# Editing a nanobody against ferrous iron transport protein A

The target was ferrous iron transport protein A from Bacillota.

Target sequence: MQSLQIPLSKLEKGESGKVRQLNISSDLRRRLLDLGCIEGTLITYLQASPANDPIAYRIRGSVLALRKDVSDQIFIVKEESL

Starting nanobody, numbered sequentially along the chain: QVQLVESGGGLVQAGDSLRLSCAASGRTSDLFAMAWFRQAPGKEREFVAAIFLFVDLTYYADSVRGRFTISKDNAKNTVNLRMNSLKSEDTAIYYCAAAEAGEIVAVIFAGDYNYWGQGTQVTVSS

The two are predicted to dock like this:
Amino acid sequence: MQSLQIPLSKLEKGESGKVRQLNISSDLRRRLLDLGCIEGTLITYLQASPANDPIAYRIRGSVLALRKDVSDQIFIVKEESL
Amino acid sequence: QVQLVESGGGLVQAGDSLRLSCAASGRTSDLFAMAWFRQAPGKEREFVAAIFLFVDLTYYADSVRGRFTISKDNAKNTVNLRMNSLKSEDTAIYYCAAAEAGEIVAVIFAGDYNYWGQGTQVTVSS
């Protein structure tokens, strides 16, 4: 059974997902790849700003703040929480 | 727009502690994160520590984790770096930096910071 892909922006507090694809502009895509945001990379929701945008995520042990228009273009498969 | 002023640098001996302060002034309401970077002679500027201004989230370079503590005083628009157990390899010019929110802000990348202080020298003698 194939797992459902969702935009990273649909990830909620306490959840994680693995990257499946980046459907994003070439400049931002290159930047995300350089930061290690590639297929299979685990991304964890950390905290939202008070306005609920941007949101801070952990990606490969680094912390990135991503605006919604960026996180809408990163597609993940959610991980089962335990 | 935003001006950053560092203070607290100086000459200390290995094992000593030092506290740096960075005061932000001007149009500070758009700032999202503040950080410390450092640059030793002949080396590239390197990330030290960062703090998000609106949430309880901090991040440290591995070389300083457990020894340095970044904190903020939002009422004064000030970020502090308490440096304990200083080593000679901590000798550098320390720069305060501040970032507005953008599409992507990676806290370890100097290029994501919009505003920079003039720097304050920290020298740790053996």

Every structure and binding outcome here came from prediction, not measurement.

## Candidate 1

Changing the nanobody's glutamate 103 to proline and alanine 106 to asparagine, both in CDR3, left predicted binding about the same. Glu103 had touched target Leu28 and Val70 and hydrogen-bonded backbone to backbone with Arg67, but sat near the like-charged Asp69. Ala106 had met target Leu35. The new contacts could not be modelled reliably.

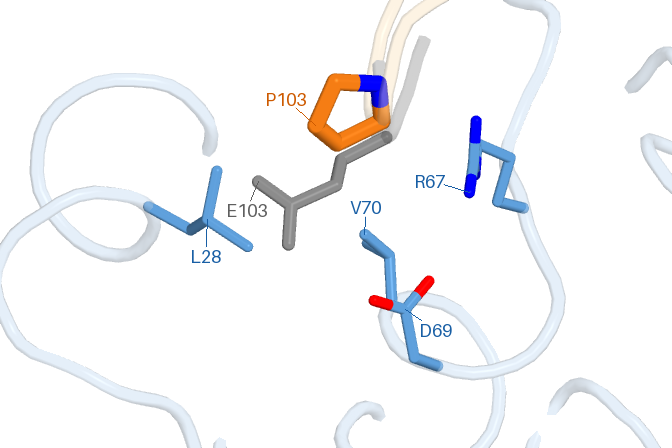
Glutamate 103 to proline near target Leu28, Arg67, Asp69 and Val70, with the old side chain gray, the new one orange and target residues blue. Dashes in these pictures mark polar contacts in a single prediction; some don't hold up in repeat predictions, and the text doesn't count them.

## Candidate 2

Phenylalanine 54 to valine in CDR2, with glycine 102 to tyrosine in CDR3, had a neutral predicted effect. Phe54 had rested against target Pro50, while Gly102 only grazed target Arg67. The replacements' positions were uncertain.

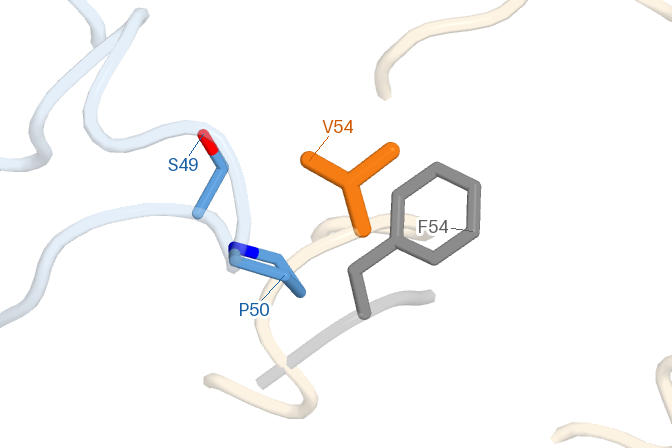
Phenylalanine 54 to valine beside target Ser49 and Pro50.

## Candidate 3

Phenylalanine 32 to leucine in CDR1 and isoleucine 104 to glutamine in CDR3 were disfavored by the calculation. Phe32 had contacted target Pro54 and Ala65. Ile104 had nestled among target Leu28, Arg31, Leu32, Leu66 and Val70, a largely oily pocket that would probably suit a polar amide poorly. No dependable structure emerged to check this.

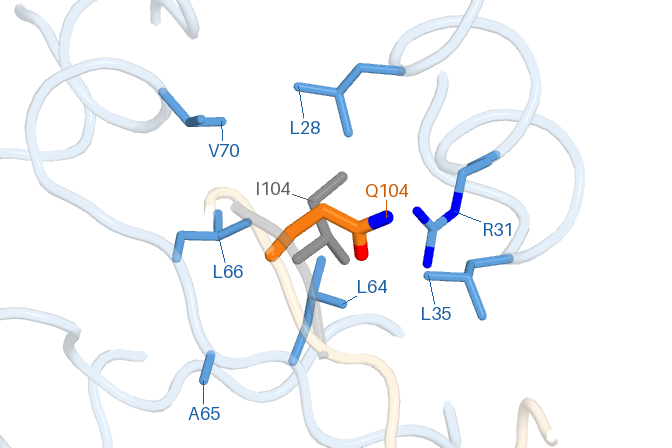
Isoleucine 104 to glutamine among target Leu28, Arg31, Leu35, Leu66 and Val70.

## Candidate 4

Aspartate 56 to glycine in CDR2, glutamate 103 to proline and alanine 106 to asparagine together made no real predicted difference. The geometry was unresolved, but comparison with candidate 1 suggested that Asp56, which only brushed target Gln47, contributed little.

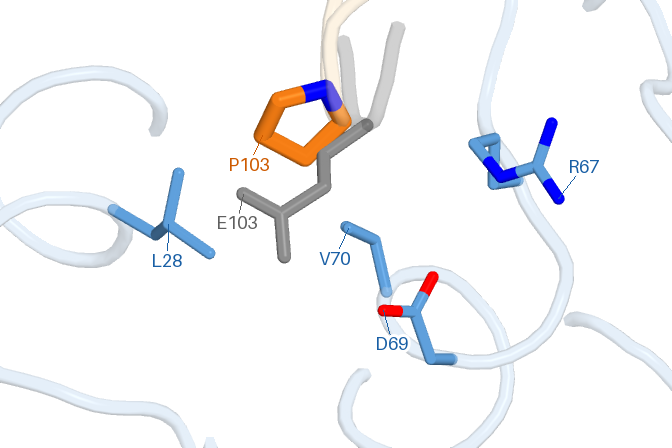
Glutamate 103 to proline beside target Leu28, Arg67 and Asp69.

## Candidate 5

With valine 55 to isoleucine in CDR2, glutamate 103 to proline and isoleucine 104 to leucine, the nanobody was predicted to bind better. The larger Ile55 reached beyond target Gln47 to Ala48 and Ser49. Pro103 kept the backbone bond to target Arg67 while removing the negative charge near Asp69, and Leu104 settled against target Leu32, Leu64 and Leu66.

Wider packing and less repulsion were both plausible explanations. All three edits were carried forward, making this the incumbent, the design to beat.

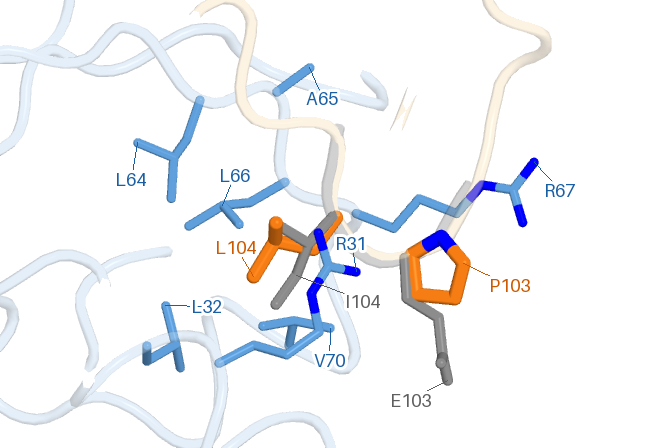
Isoleucine 104 to leucine and glutamate 103 to proline near target Leu32, Leu64, Leu66 and Arg67.

## Candidate 6

For aspartate 56 to serine and alanine 106 to glycine, the predicted effect was negative. Ser56 stayed as peripheral as the aspartate. Glycine, lacking alanine's methyl group, gave up close contact with target Leu35 and Leu64. The nanobody's Ile55, Leu104 and Ile108 also lost contacts, suggesting a looser fit.

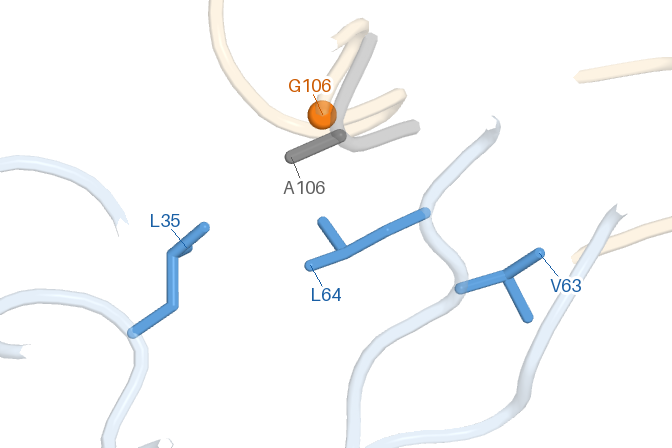
Alanine 106 to glycine beside target Leu35, Val63 and Leu64.

## Candidate 7

Aspartate 56 to glycine with glycine 102 to serine was predicted to bind worse than the incumbent. The old residues had only skimmed target Gln47 and Arg67, respectively, and the new ones could not be placed, so contacts offered no explanation.

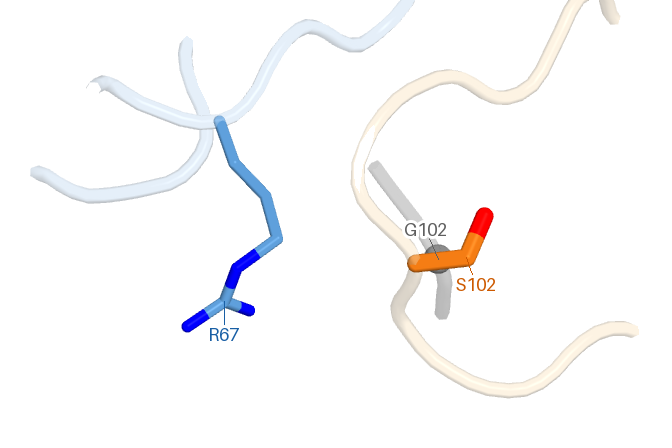
Glycine 102 to serine near target Arg67.

## Candidate 8

Phenylalanine 52 to tyrosine in CDR2 and leucine 104 to phenylalanine had a negative predicted effect. Phe52 had lain against target Val63 and Ala65, and Leu104 among three target leucines. Extra bulk may have fitted these nonpolar sites poorly, though the model was too uncertain to tell.

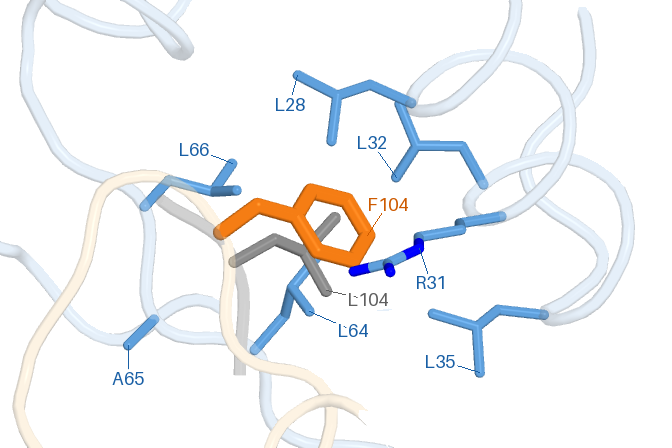
Leucine 104 to phenylalanine among target Leu28, Leu32, Leu64 and Leu66.

## Candidate 9

Aspartate 56 to arginine, glycine 102 to arginine and proline 103 to leucine were disfavored by the calculation. Pro103 had touched target Leu28 and bonded to the Arg67 backbone. A positive charge at position 102 might have repelled that same arginine, but no trustworthy arrangement was obtained.

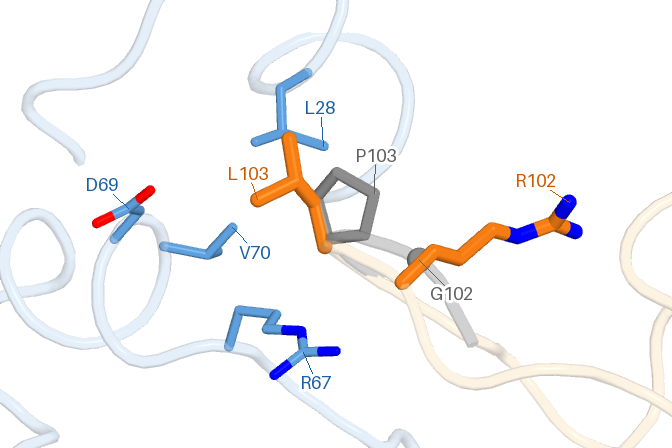
Proline 103 to leucine and glycine 102 to arginine near target Leu28, Arg67 and Asp69.

## Candidate 10

Combining phenylalanine 52 to tryptophan, isoleucine 55 to valine and glycine 102 to serine made predicted binding worse. The edits enlarged the ring facing target Val63 and Ala65 and shortened the side chain spanning target Gln47 to Ser49. Without a reliable structure, the cause remained open.

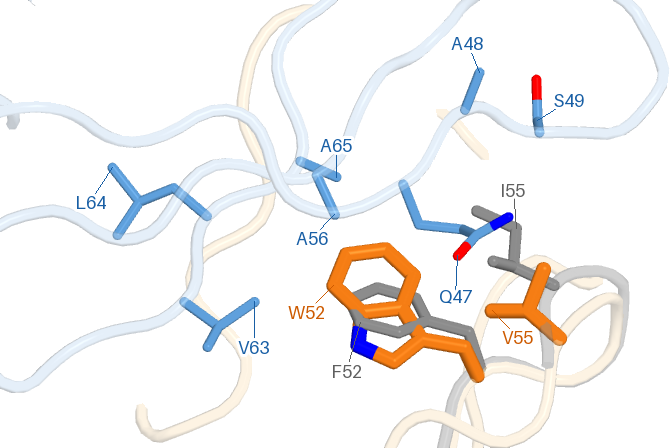
Phenylalanine 52 to tryptophan and isoleucine 55 to valine near target Gln47, Ser49, Val63 and Ala65.

## Candidate 11

Aspartate 56 to proline and alanine 106 to asparagine were strongly favored by the calculation. Pro56 pressed against target Gln47, which the aspartate had hardly reached, and its ring may have stiffened CDR2. Asn106 kept contact with target Leu64 but left Leu35. The nanobody's Tyr59 gained a hydrogen bond to target Arg58, while its Phe54 drew away from target Pro50.

These shifts only partly explained so large a gain. Both edits joined the incumbent.

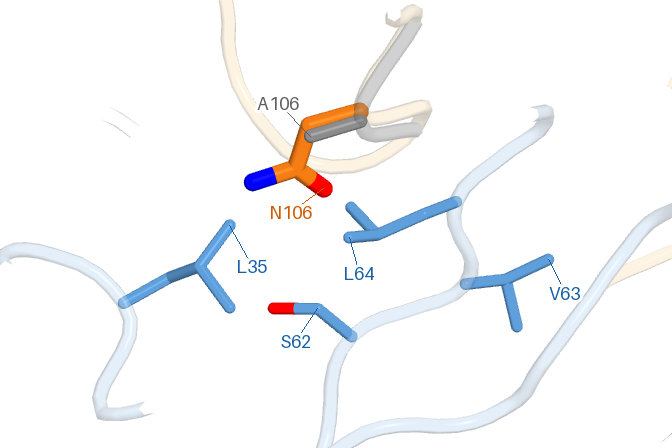
Alanine 106 to asparagine beside target Leu35, Ser62, Val63 and Leu64.

## Candidate 12

The predicted effect of phenylalanine 54 to asparagine, with phenylalanine 109 to tyrosine in CDR3, was positive. Position 54 only skirted target Ser49 and Pro50 before and after, and Tyr109 lightly touched target Arg31 where phenylalanine had made no lasting contact. More polar groups may have suited these edge positions.

Elsewhere, the nanobody's Leu57 gained target Gln47, and its Leu104 gained target Leu28 and Leu64. Both edits were kept.

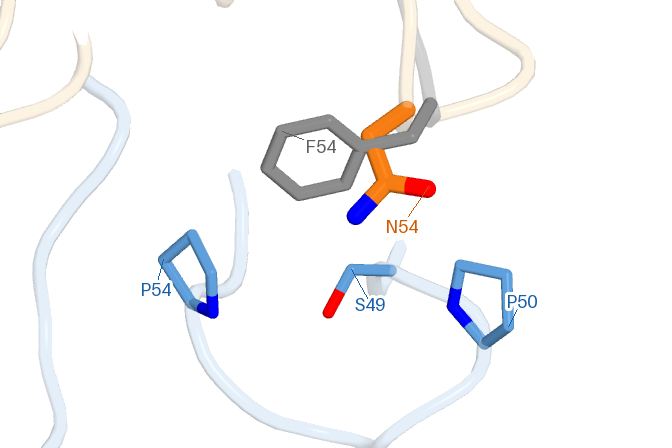
Phenylalanine 54 to asparagine near target Ser49, Pro50 and Pro54.

## Candidate 13

Phenylalanine 32 to leucine and isoleucine 108 to aspartate, the latter in CDR3, yielded a design predicted to bind better. The smaller Leu32 largely withdrew from target Pro54 and Ala65. Asp108 preserved isoleucine's contact with target Ser62 and added hydrogen bonds to that serine and the Val63 backbone. A carboxylate could accept bonds that a hydrocarbon could not, although its share of the gain was unknown. This became the incumbent.

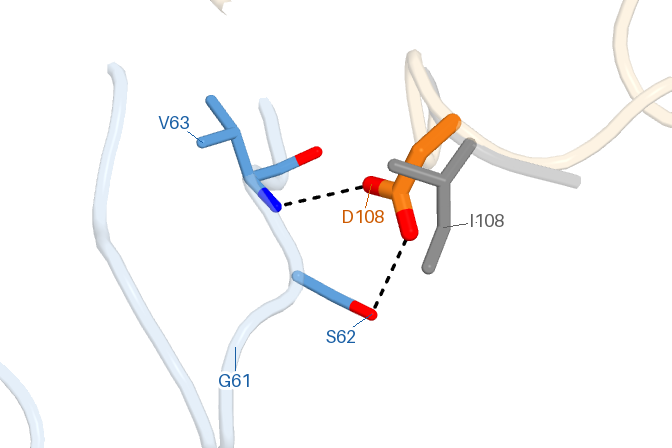
Isoleucine 108 to aspartate beside target Gly61, Ser62 and Val63.

## Candidate 14

Leucine 104 to alanine and aspartate 108 to glycine were predicted to weaken binding. Ala104 retained a backbone hydrogen bond to target Arg31 but lost contact with Leu28, Leu32, Leu64 and Leu66. Gly108 lost the aspartate's hydrogen bonds. Emptying the oily pocket was a likely cost, though the edits were not separated.

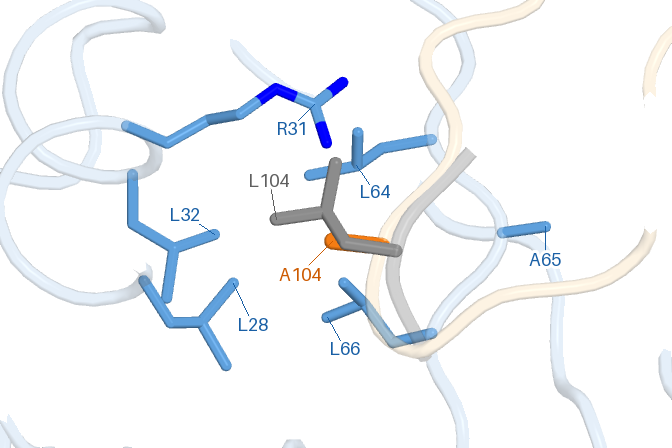
Leucine 104 to alanine among target Leu28, Arg31, Leu32, Leu64 and Leu66.

## Candidate 15

The calculation weighed asparagine 54 to leucine with isoleucine 55 to valine and disfavored the pair. Both new residues touched target Pro50, but Val55 lost Ala48. The nanobody's Pro56 and Leu57 also slipped off target Gln47 and Leu46, respectively. Contact with the Pro50 loop apparently did not make up for a poorer hold on the neighboring strand.

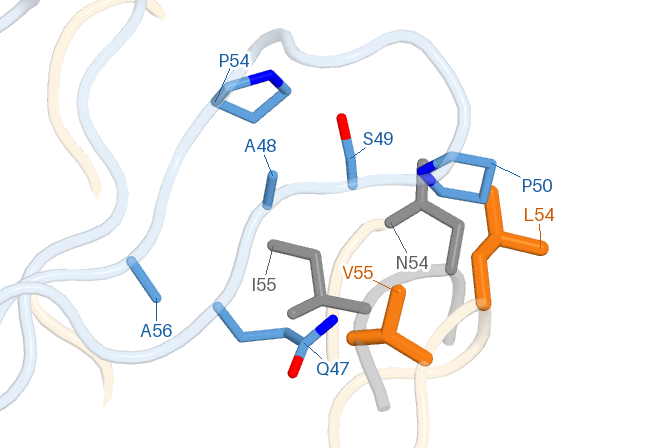
Isoleucine 55 to valine and asparagine 54 to leucine near target Gln47, Ala48, Ser49 and Pro50.

## Candidate 16

With phenylalanine 52 to tyrosine and proline 103 to isoleucine, the design was predicted to bind far worse. Phe52 had covered target Ala56, Val63 and Ala65, a poor setting for a hydroxyl. Pro103 had lain against target Leu28 and Arg67, perhaps holding its backbone in shape. Either edit could have been responsible, since the new complex was not modelled convincingly.

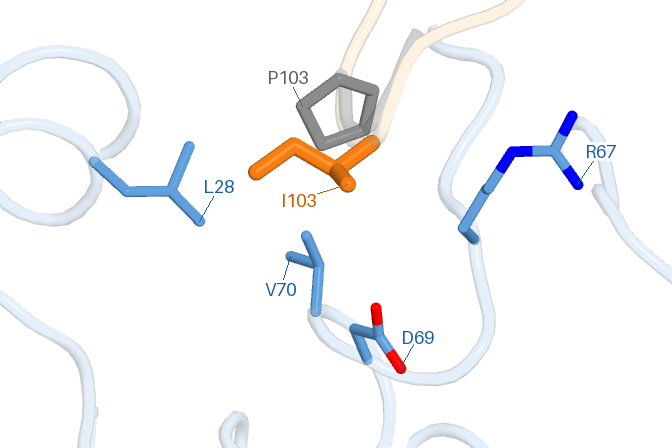
Proline 103 to isoleucine near target Leu28, Arg67 and Val70.

## Candidate 17

Asparagine 54 to serine, proline 103 to aspartate and valine 107 to isoleucine in CDR3 had a negative predicted effect. Ser54 reached target Pro50, and Asp103 and Ile107 kept their backbone bonds to target Arg67 and Val63. However, the nanobody's Phe52 lost target Ala56 and Ala65, and its Leu104 lost target Leu64. Restoring an acid in the vicinity of target Asp69 may also have hurt.

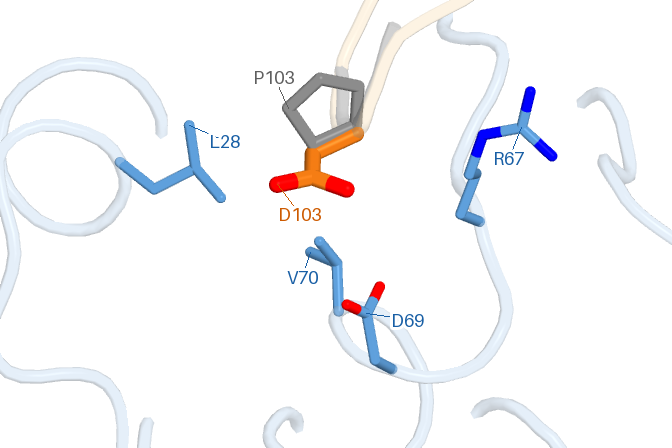
Proline 103 to aspartate near target Leu28, Arg67, Asp69 and Val70.

## Candidate 18

Glycine 102 to threonine and aspartate 108 to glycine came out about level with the incumbent in the calculation. Thr102 still only grazed target Arg67, while Gly108 abandoned Ser62 and Val63. Unless threonine compensated in some unseen way, the aspartate's hydrogen bonds were dispensable, pointing to Ala104 as the likelier problem in candidate 14.

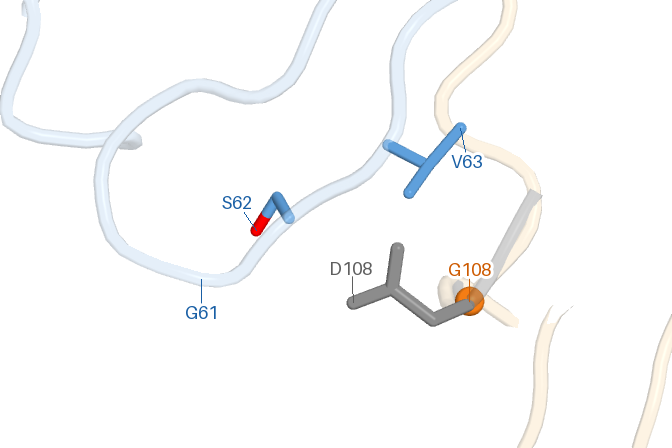
Aspartate 108 to glycine beside target Gly61, Ser62 and Val63.

## Candidate 19

Isoleucine 55 to tyrosine and leucine 104 to phenylalanine were disfavored by the calculation. Both rings kept their predecessors' packing partners, and Phe104 also leaned on target Arg31. Yet the nanobody's Leu57 lost target Gln47, its Pro103 lost target Leu28, and its Asp108 lost the bond to target Val63. The larger side chains may have displaced their neighbors.

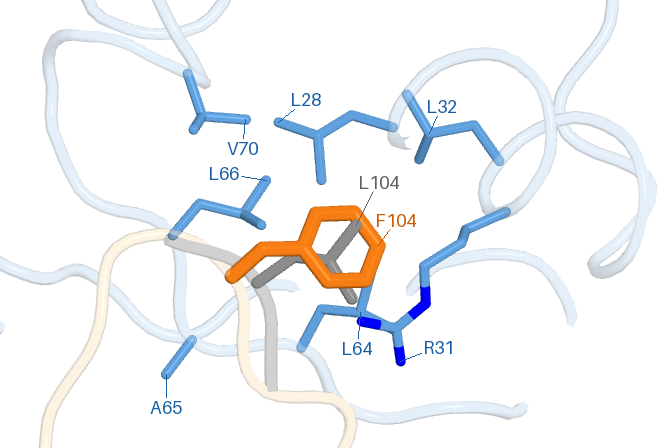
Leucine 104 to phenylalanine among target Leu28, Arg31, Leu32, Leu64 and Leu66.

## What the predictions favored

Candidate 13 was the best design overall, predicted to bind far better than the start, with a confidently modelled interface. It combined the edits from candidates 5, 11, 12 and 13.

Final sequence: QVQLVESGGGLVQAGDSLRLSCAASGRTSDLLAMAWFRQAPGKEREFVAAIFLNIPLTYYADSVRGRFTISKDNAKNTVNLRMNSLKSEDTAIYYCAAAEAGPLVNVDYAGDYNYWGQGTQVTVSS

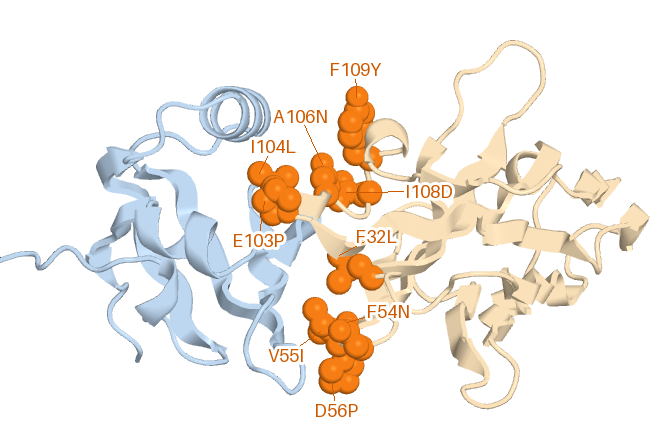
The final complex, with the target pale blue, the nanobody pale orange and side chains that differ from the start as orange spheres.

The predictions favored a medium-sized aliphatic side chain, here leucine, at nanobody position 104, in the pocket formed by target Leu28, Leu32, Leu64 and Leu66. Around it, Pro103, Val105 and Val107 paired their backbones with target Arg67, Ala65 and Val63, and Asn106 lay against target Leu64. The nanobody's Asp112 formed a salt bridge with target Arg31, while Asp108 offered helpful-looking but possibly optional bonds near target Ser62.

In CDR2, they favored phenylalanine at 52 over target Ala56, Val63 and Ala65, with Tyr59 alongside bonding to the backbone of target Gly61. Nonpolar Ile55, Pro56 and Leu57 covered the target stretch from Leu46 to Ser49. Edge positions 54 and 109 accepted polar groups.

The changes to avoid, all judged in combination with other edits, were a tiny, polar or aromatic residue at 104, a larger ring at 52, and replacing Ile55 or Pro103 once they were in place.